Q: The target is a DsbA family oxidoreductase from Pseudomonadota.

Target sequence: MDKPKDNVNITFTSDFICPWCFVAERRLRAVAKDSGISLSVSYQPYELNPTMPAAGINRKIYRSTKFGSWEKSMALDAGTIEAAAEDPVEFNYDKILTTPNTRNAHRLVWFVGRHFPETLPDLVDRMFEGYFSSGIDIGNIDALATLAAKVGLDHDAVLALLRSDEGTKELIALEREAIDKGVRGVPHIQIGDAYLYGAESAERMRLALQAAANS

Starting binder: GDEDENPESMFDPEDEVIMNMAIMIAMFKEAVKDGENKEERKRFAREFMEDAERTFEIQIEALAEEGDEEAAEIYKIAFEIFLAFLEKYLDN

Structure prediction before any mutation:
């Protein structure tokens, strides 16, 4: 029997306001590390709110309307904290004041994936953590440029990109492609021939990674 | 299908458009109710409307270019309803 592969290709479809995408991203990395498997991740965009105003919407109003009450929203937040208690994820929901438009965050991912692909995993992780742990408004282009600078990208070049229209039509086409292929929610994770829907358990991720490594 | 649905992570274009309209209407109603300055509330409403209008137009055009006429029509109808609601606030 040949030695298992050391590297596994992942297609990770996500949106930055989805707490289960943050859980899944961190959980997948931890499981891969514990399994001795390196990941090559293709990050595919998905916008839960493609018509969100560029300035975003007050988080309490957004979530109270979407889920029926603020109390229901707080219960959902508590559920994510409980479910991710053993994951390397810190949720500080009290710091999050605005539900952002995520289009520019995804445009940045699109650009970095084309020009600086080795930087992309760290950037994606910092954007999730910035939003969920630090309350950074990732709809704000200055905030995005600052996050990008922390992973070694040129702040002013990123800001110029985000002020332009570059990547907008390409982004929307990628999102339509995912919907046409049957993606109906995020996170949506392809590991080799396996598909994981939502923040699946570490055990299911481990089995999928091991199967892909042995194929 | 999906065995375990999570309401935070599901995407249905028709439901998203309708829900986003409800959220934006709730935001404007709250601003009018609690604002100290009617002129500032109207200025905010106009800026919010213009921001939302651009976002809707981009999405509608992109869907039409991809040939998804049904989705584009859903966004067009929702946008017209949204505009009619906001014009009520801007005229009063």
């Amino acid at each position: 029997m040949d030695k298992p592969k050391d590297n596994v290709n992942i297609t990770f479809t996500s949106d930055f306001i989805c707490p289960w995408c943050f859980v899944a991203e961190r959980r997948l990395r931890a499981v891969a590390k514990d399994s001795g498997i390196s990941l090559s991740v293709s990050y595919q965009p998905y916008e839960l709110n493609p018509t969100m105003p560029a300035a975003g919407i007050n988080r309490k109003i957004y979530r109270s309307t979407k889920f029926g009450s603020w109390e229901k929203s707080m219960a959902l937040d508590a559920g994510t904290i409980e479910a991710a208690a053993e994951d390397p994820v810190e949720f500080n929901y009290d710091k999050i004041l605005t539900t952002p438009n995520t289009r520019n965050a995804h445009r940045l991912v699109w650009f970095v994936g084309r020009h600086f692909p080795e930087t992309l995993p760290d950037l994606v992780d910092r954007m999730f953590e910035g939003y969920f742990s630090s309350g950074i408004d990732i709809g704000n282009i200055d905030a995005l440029a600052t996050l990008a600078a922390k992973v070694g990208l040129d702040h002013d070049a990123v800001l110029a990109l985000l002020r332009s229209d570059e990547g907008t039509k390409e982004l929307i086409a990628l999102e339509r492609e995912a919907i046409d292929k049957g993606v109906r929610g995020v996170p949506h994770i392809q590991i080799g021939d396996a598909y994981l829907y939502g923040a699946e358990s570490a055990e299911r991720m481990r089995l999928a990674l091991q199967a892909a490594a042995n194929s | 299908g999906d065995e375990d649905e999570n309401p935070e992570s599901m995407f249905d274009p028709e439901d998203e458009v309708i829900m986003n309209m409800a959220i934006m209407i709730a935001m404007f109603k709250e601003a009018v109710k609690d604002g100290e300055n009617k002129e500032e509330r109207k200025r905010f409403a106009r800026e919010f409307m213009e921001d939302a209008e651009r976002t809707f137009e981009i999405q509608i055009e992109a869907l039409a270019e991809e040939g998804d006429e049904e989705a584009a029509e859903i966004y067009k109808i929702a946008f017209e309803i949204f505009l009619a609601f906001l014009e009520k606030y801007l005229d009063n």

A: Every structure and outcome here is a computed estimate, presumably reasonable but unmeasured.

Q: What does Glu66Leu do in the binder's third helix?

A: It is predicted to strengthen binding greatly, and this mutant becomes the template for further mutations. Glutamate touches only target Ala173, while leucine also reaches Ile172. A nonpolar side chain probably suits this hydrophobic patch better than a charged one.

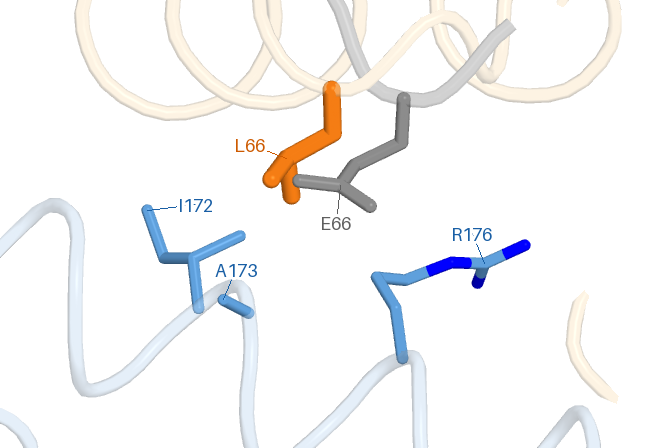
Glu66Leu, with the old side chain gray, the new one orange, and target Ile172, Ala173 and Arg176 blue. Each close-up shows one of several predicted models, with close polar atoms joined by dashes; the description keeps to bonds found in a majority of the models.

Q: What about Phe11Arg in the first loop, with Leu63Tyr in helix 3?

A: Predicted binding is reduced, so the template stays. Arginine keeps contact with target Tyr46 but gives up phenylalanine's packing against Leu48 and Val183 through Val186, plus a backbone hydrogen bond to Arg184. Tyrosine loses leucine's contact with target Arg176. Either mutation could be responsible.

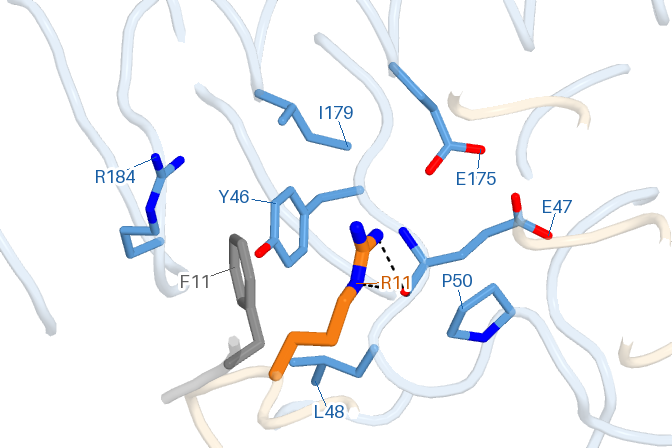
Phe11Arg beside target Tyr46, Glu47, Pro50 and Arg184.

Q: And Glu8Asn in helix 1, with Glu65His in helix 3?

A: This mutant is far inferior by the score and is dropped. Binder Glu8 and Glu65 form salt bridges with target Arg63 and Lys169, respectively, and both bridges disappear. Binder Ser9 also loses its hydrogen bonding to target Val186. Which loss matters cannot be separated here.

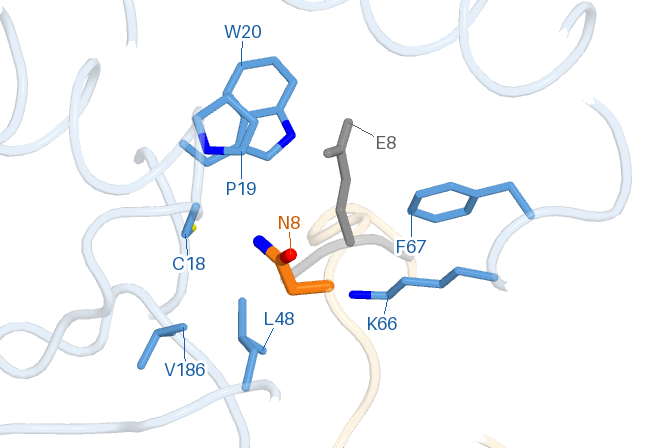
Glu8Asn among target Pro19, Trp20, Phe67 and Val186.

Q: How does Leu66Gly fare?

A: It is predicted to be harmful, so leucine remains. Glycine has no side chain to cover target Ile172 and Ala173, and its flexibility may also destabilize the helix.

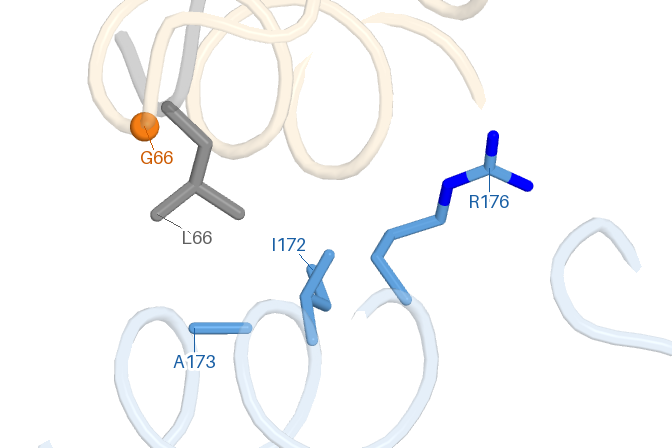
Leu66Gly opposite target Ile172, Ala173 and Arg176.

Q: What happens with Ala71Lys in helix 4?

A: Predicted binding is sharply reduced, and alanine stays. Both residues only graze target Arg176, but that arginine loses its packing with binder Leu63 and gains packing with binder Asp68. A nearby positive charge may repel it from its earlier position.

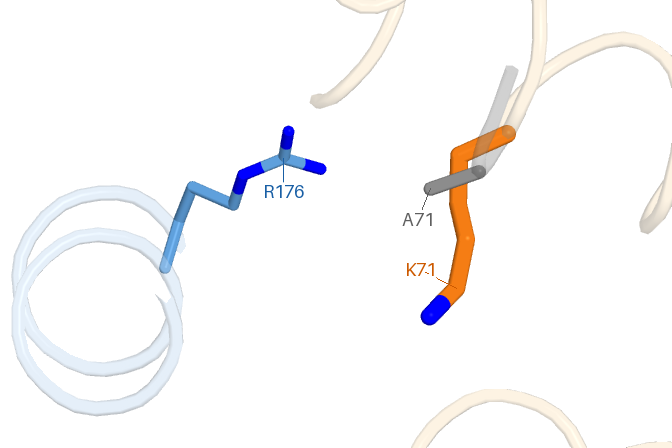
Ala71Lys near target Arg176.

Q: And Ile58Val in helix 3?

A: Predicted binding is essentially unchanged, and the template stands. Either side chain merely brushes target Arg103, Thr168 and Ile172, so trimming a methyl group probably removes little.

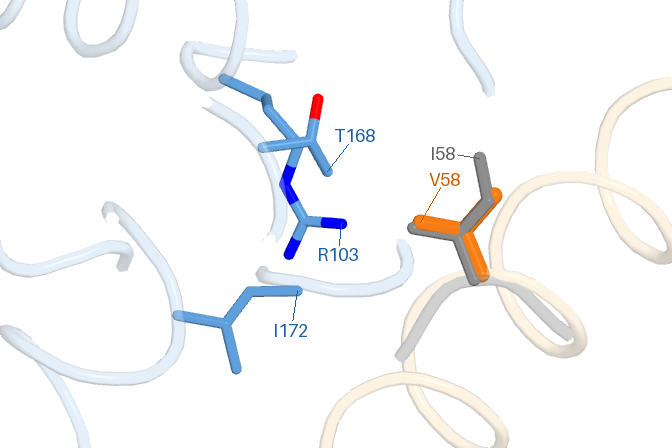
Ile58Val with target Arg103, Thr168 and Ile172.

Q: What about Pro7Glu in helix 1, with Met27Ala in helix 2?

A: The mutant is predicted to bind more tightly and becomes the template. Position 7 trades packing against target Phe67 and Leu76 for a salt bridge with Lys72. Alanine keeps methionine's contact with target Ile57 but loses Ile61. Meanwhile, binder Glu5 replaces Asn6 against target Trp20, and binder Asn20 gains a hydrogen bond to the backbone of target Leu48. Neither mutation can be credited alone.

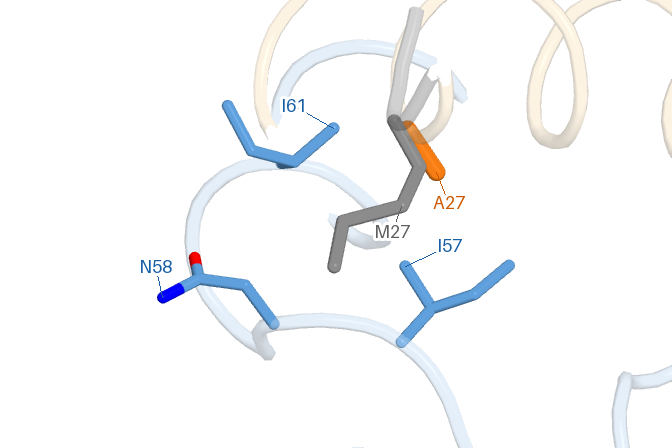
Met27Ala beside target Ile57, Asn58 and Ile61.

Q: How about Glu16Gln in helix 2, with Leu66Glu?

A: Together they are predicted to weaken binding, and neither is kept. Where Glu16 hardly meets the target, glutamine hydrogen-bonds to target Tyr46 and the backbone of Glu47 and Leu48. However, position 66 loses target Ile172. Given leucine's earlier advantage, that reversal probably outweighs any gain.

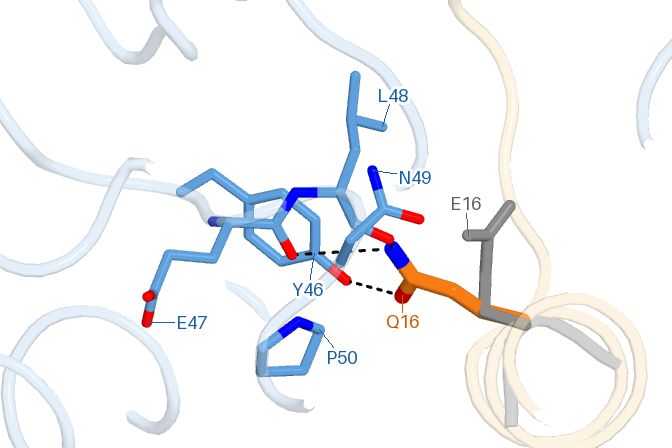
Glu16Gln alongside target Tyr46 through Pro50.

Q: What do Glu8Gly and the loop mutation Met10Ile do?

A: They are predicted to be harmless, though the template stays as it is. Glycine gives up the salt bridge to target Arg63 and packing against Pro19, Phe67 and Leu76, and binder Glu7 loses its bridge too. Position 10 remains marginal. Relief of repulsion from target Asp77 might compensate, but the contacts do not clearly explain the tolerance.

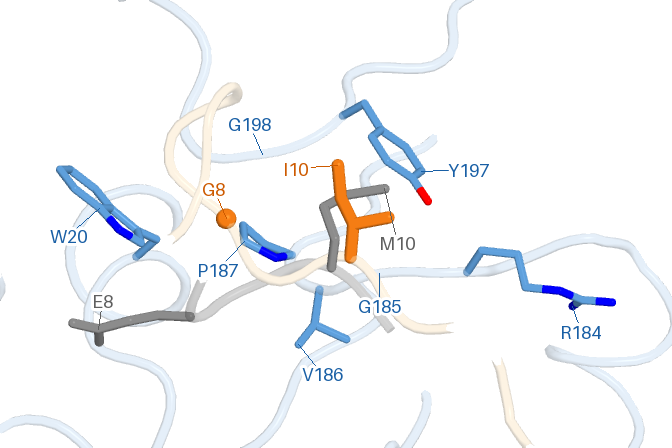
Glu8Gly and Met10Ile near target Arg184, Gly185 and Val186, with the old binder overlaid on the new pose.

Q: And Met24His in helix 2, with Ala52Ile in helix 3?

A: Predicted binding is improved, and both join the template. Histidine exchanges methionine's contact with target Pro53 for packing and hydrogen bonds with Thr51. Isoleucine reaches target Pro53, where alanine makes no lasting contact, and binder Asn20 gains a hydrogen bond to target Asn49. The pair may complement each other, one satisfying this loop's polar groups and the other covering its proline ring.

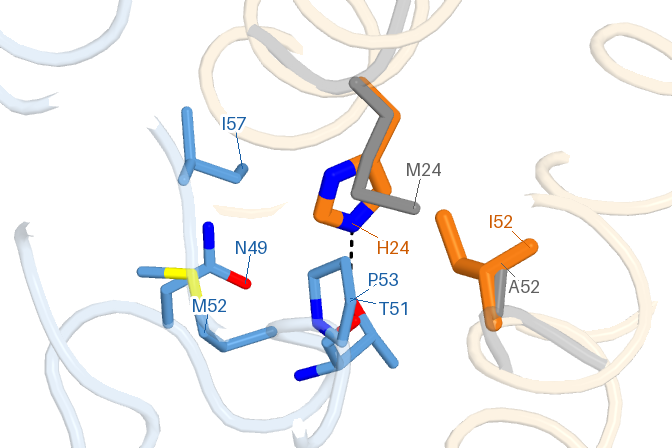
Met24His and Ala52Ile around target Asn49, Thr51 and Pro53.

Q: What does Asp51Trp do in helix 3?

A: This mutant is predicted to bind more weakly and is set aside. Aspartate hydrogen-bonds to the backbone of target Ala54 and Ala55. Tryptophan rests against target Pro53 and Ala55 without those bonds, and binder Phe48 loses its contact with that proline. A small hydrogen-bond acceptor seems to fit better than a bulky ring.

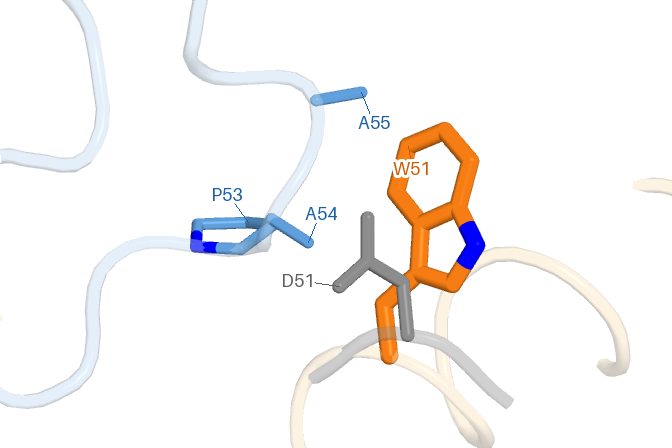
Asp51Trp beside target Pro53, Ala54 and Ala55.

Q: What about Glu8Gly with Ile58Thr?

A: The mutant is about level with the template by the score and is not adopted. The salt bridges from binder positions 7 and 8 vanish, while Gly8 takes over from Ser9 in bonding to the backbone of target Val186, which may compensate. Threonine, like isoleucine, only skims the target.

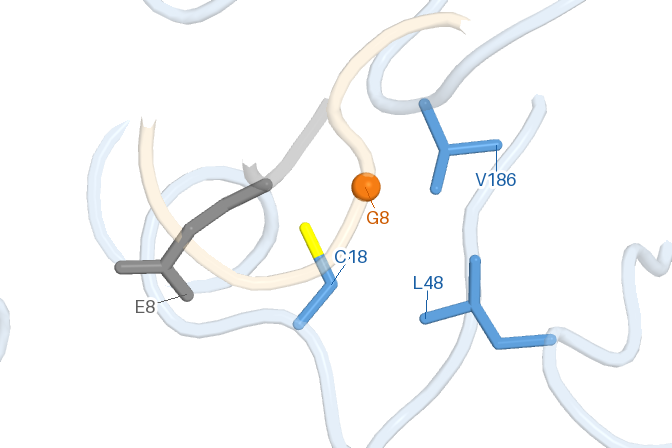
Glu8Gly near target Cys18, Leu48 and Val186, with the old binder superimposed on the new pose.

Q: And Glu8Gly with Glu30Gln in helix 2?

A: Predicted binding is about the same, so neither carries forward. The same salt bridges go, Gly8 again replaces Ser9 at target Val186, and binder Asn6 gains a hydrogen bond to target Arg63, suggesting an adaptable first helix. Glutamine lies against target Ile61 as glutamate does, so that contact apparently needs no charge.

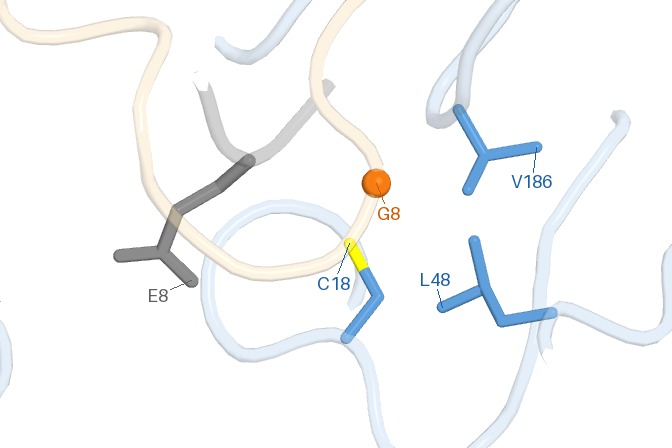
Glu8Gly with target Cys18, Leu48 and Val186, the old binder laid over the new pose.

Q: How does Glu8Gly fare with Glu65Asp?

A: The pair is predicted to be neutral, leaving the template in place. The shorter aspartate preserves the salt bridge to target Lys169. Gly8 makes only faint contacts, and binder Glu7 and Ser9 lose their bonds to target Lys72 and Val186. This tolerance suggests that the earlier Glu8Asn and Glu65His mutant suffers from losing the acid at 65, or from asparagine itself.

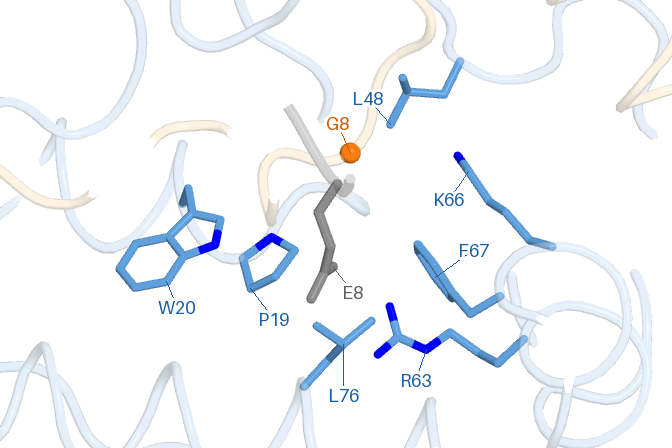
Glu8Gly among target Pro19, Arg63, Phe67 and Leu76.

Q: What about Ala62Ser in helix 3?

A: It is predicted to be harmless but brings no clear gain, so alanine stays. Both residues sit against target Ile172, probably because they are similar in size.

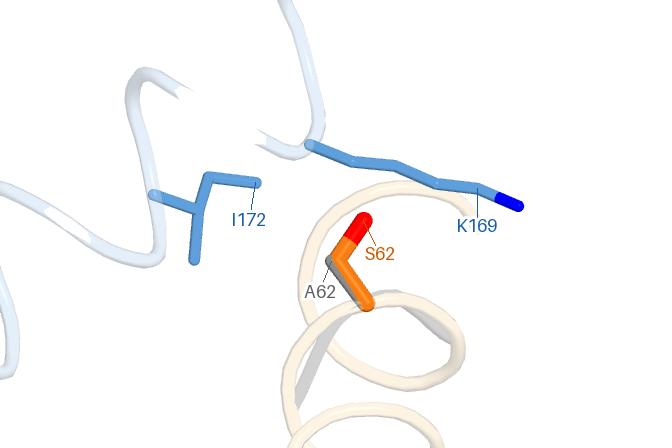
Ala62Ser near target Lys169 and Ile172.

Q: And Glu5Met in helix 1?

A: Predicted binding is effectively unchanged, and glutamate is retained. Methionine loses the packing against target Trp20 and Ala199 and the hydrogen bond to the latter's backbone, so those contacts seem to contribute little.

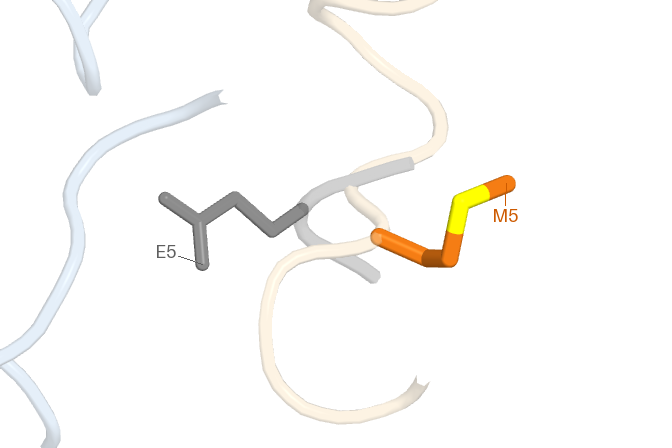
Glu5Met, with the old binder overlaid on the new pose and no target residue close enough to draw.

Q: Which design is best overall?

A: The template carrying Pro7Glu, Met24His, Met27Ala, Ala52Ile and Glu66Leu. It is far superior to the start by the score, and its interface is predicted with confidence.

Final binder: GDEDENEESMFDPEDEVIMNMAIHIAAFKEAVKDGENKEERKRFAREFMEDIERTFEIQIEALAELGDEEAAEIYKIAFEIFLAFLEKYLDN

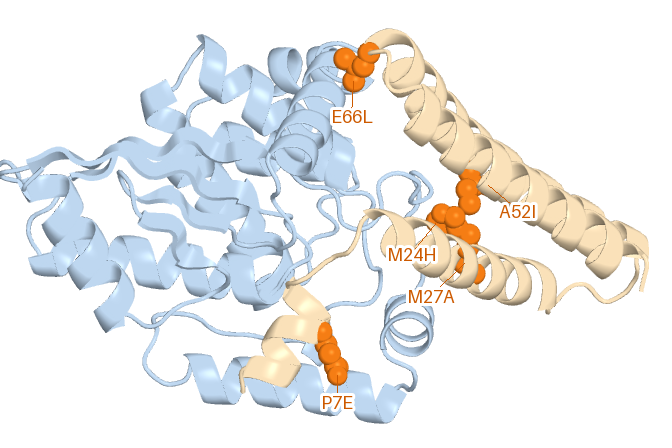
The final complex, with the target pale blue, the binder pale orange and side chains that differ from the start as orange spheres.

Q: What does this target want from a binder?

A: The predictions most clearly favor leucine at binder position 66, covering target Ile172 and Ala173. Along the target loop from Thr51 to Ala55, they favor a small acceptor, binder Asp51, and the pairing of hydrogen-bonding His24 with nonpolar Ile52. Binder Glu7 and Ala27 are likewise favored as a pair. Less directly, they support an aromatic ring at binder position 11, leucine at 63, and an acid at 65 facing target Lys169.

They disfavor lysine at binder position 71 beside target Arg176, tryptophan at 51, and glycine or glutamate at 66. Binder positions 5, 10, 30, 58 and 62 appear tolerant of the mutations tried, as does position 8 of glycine, so a modelled contact is not always one that predicted binding depends on.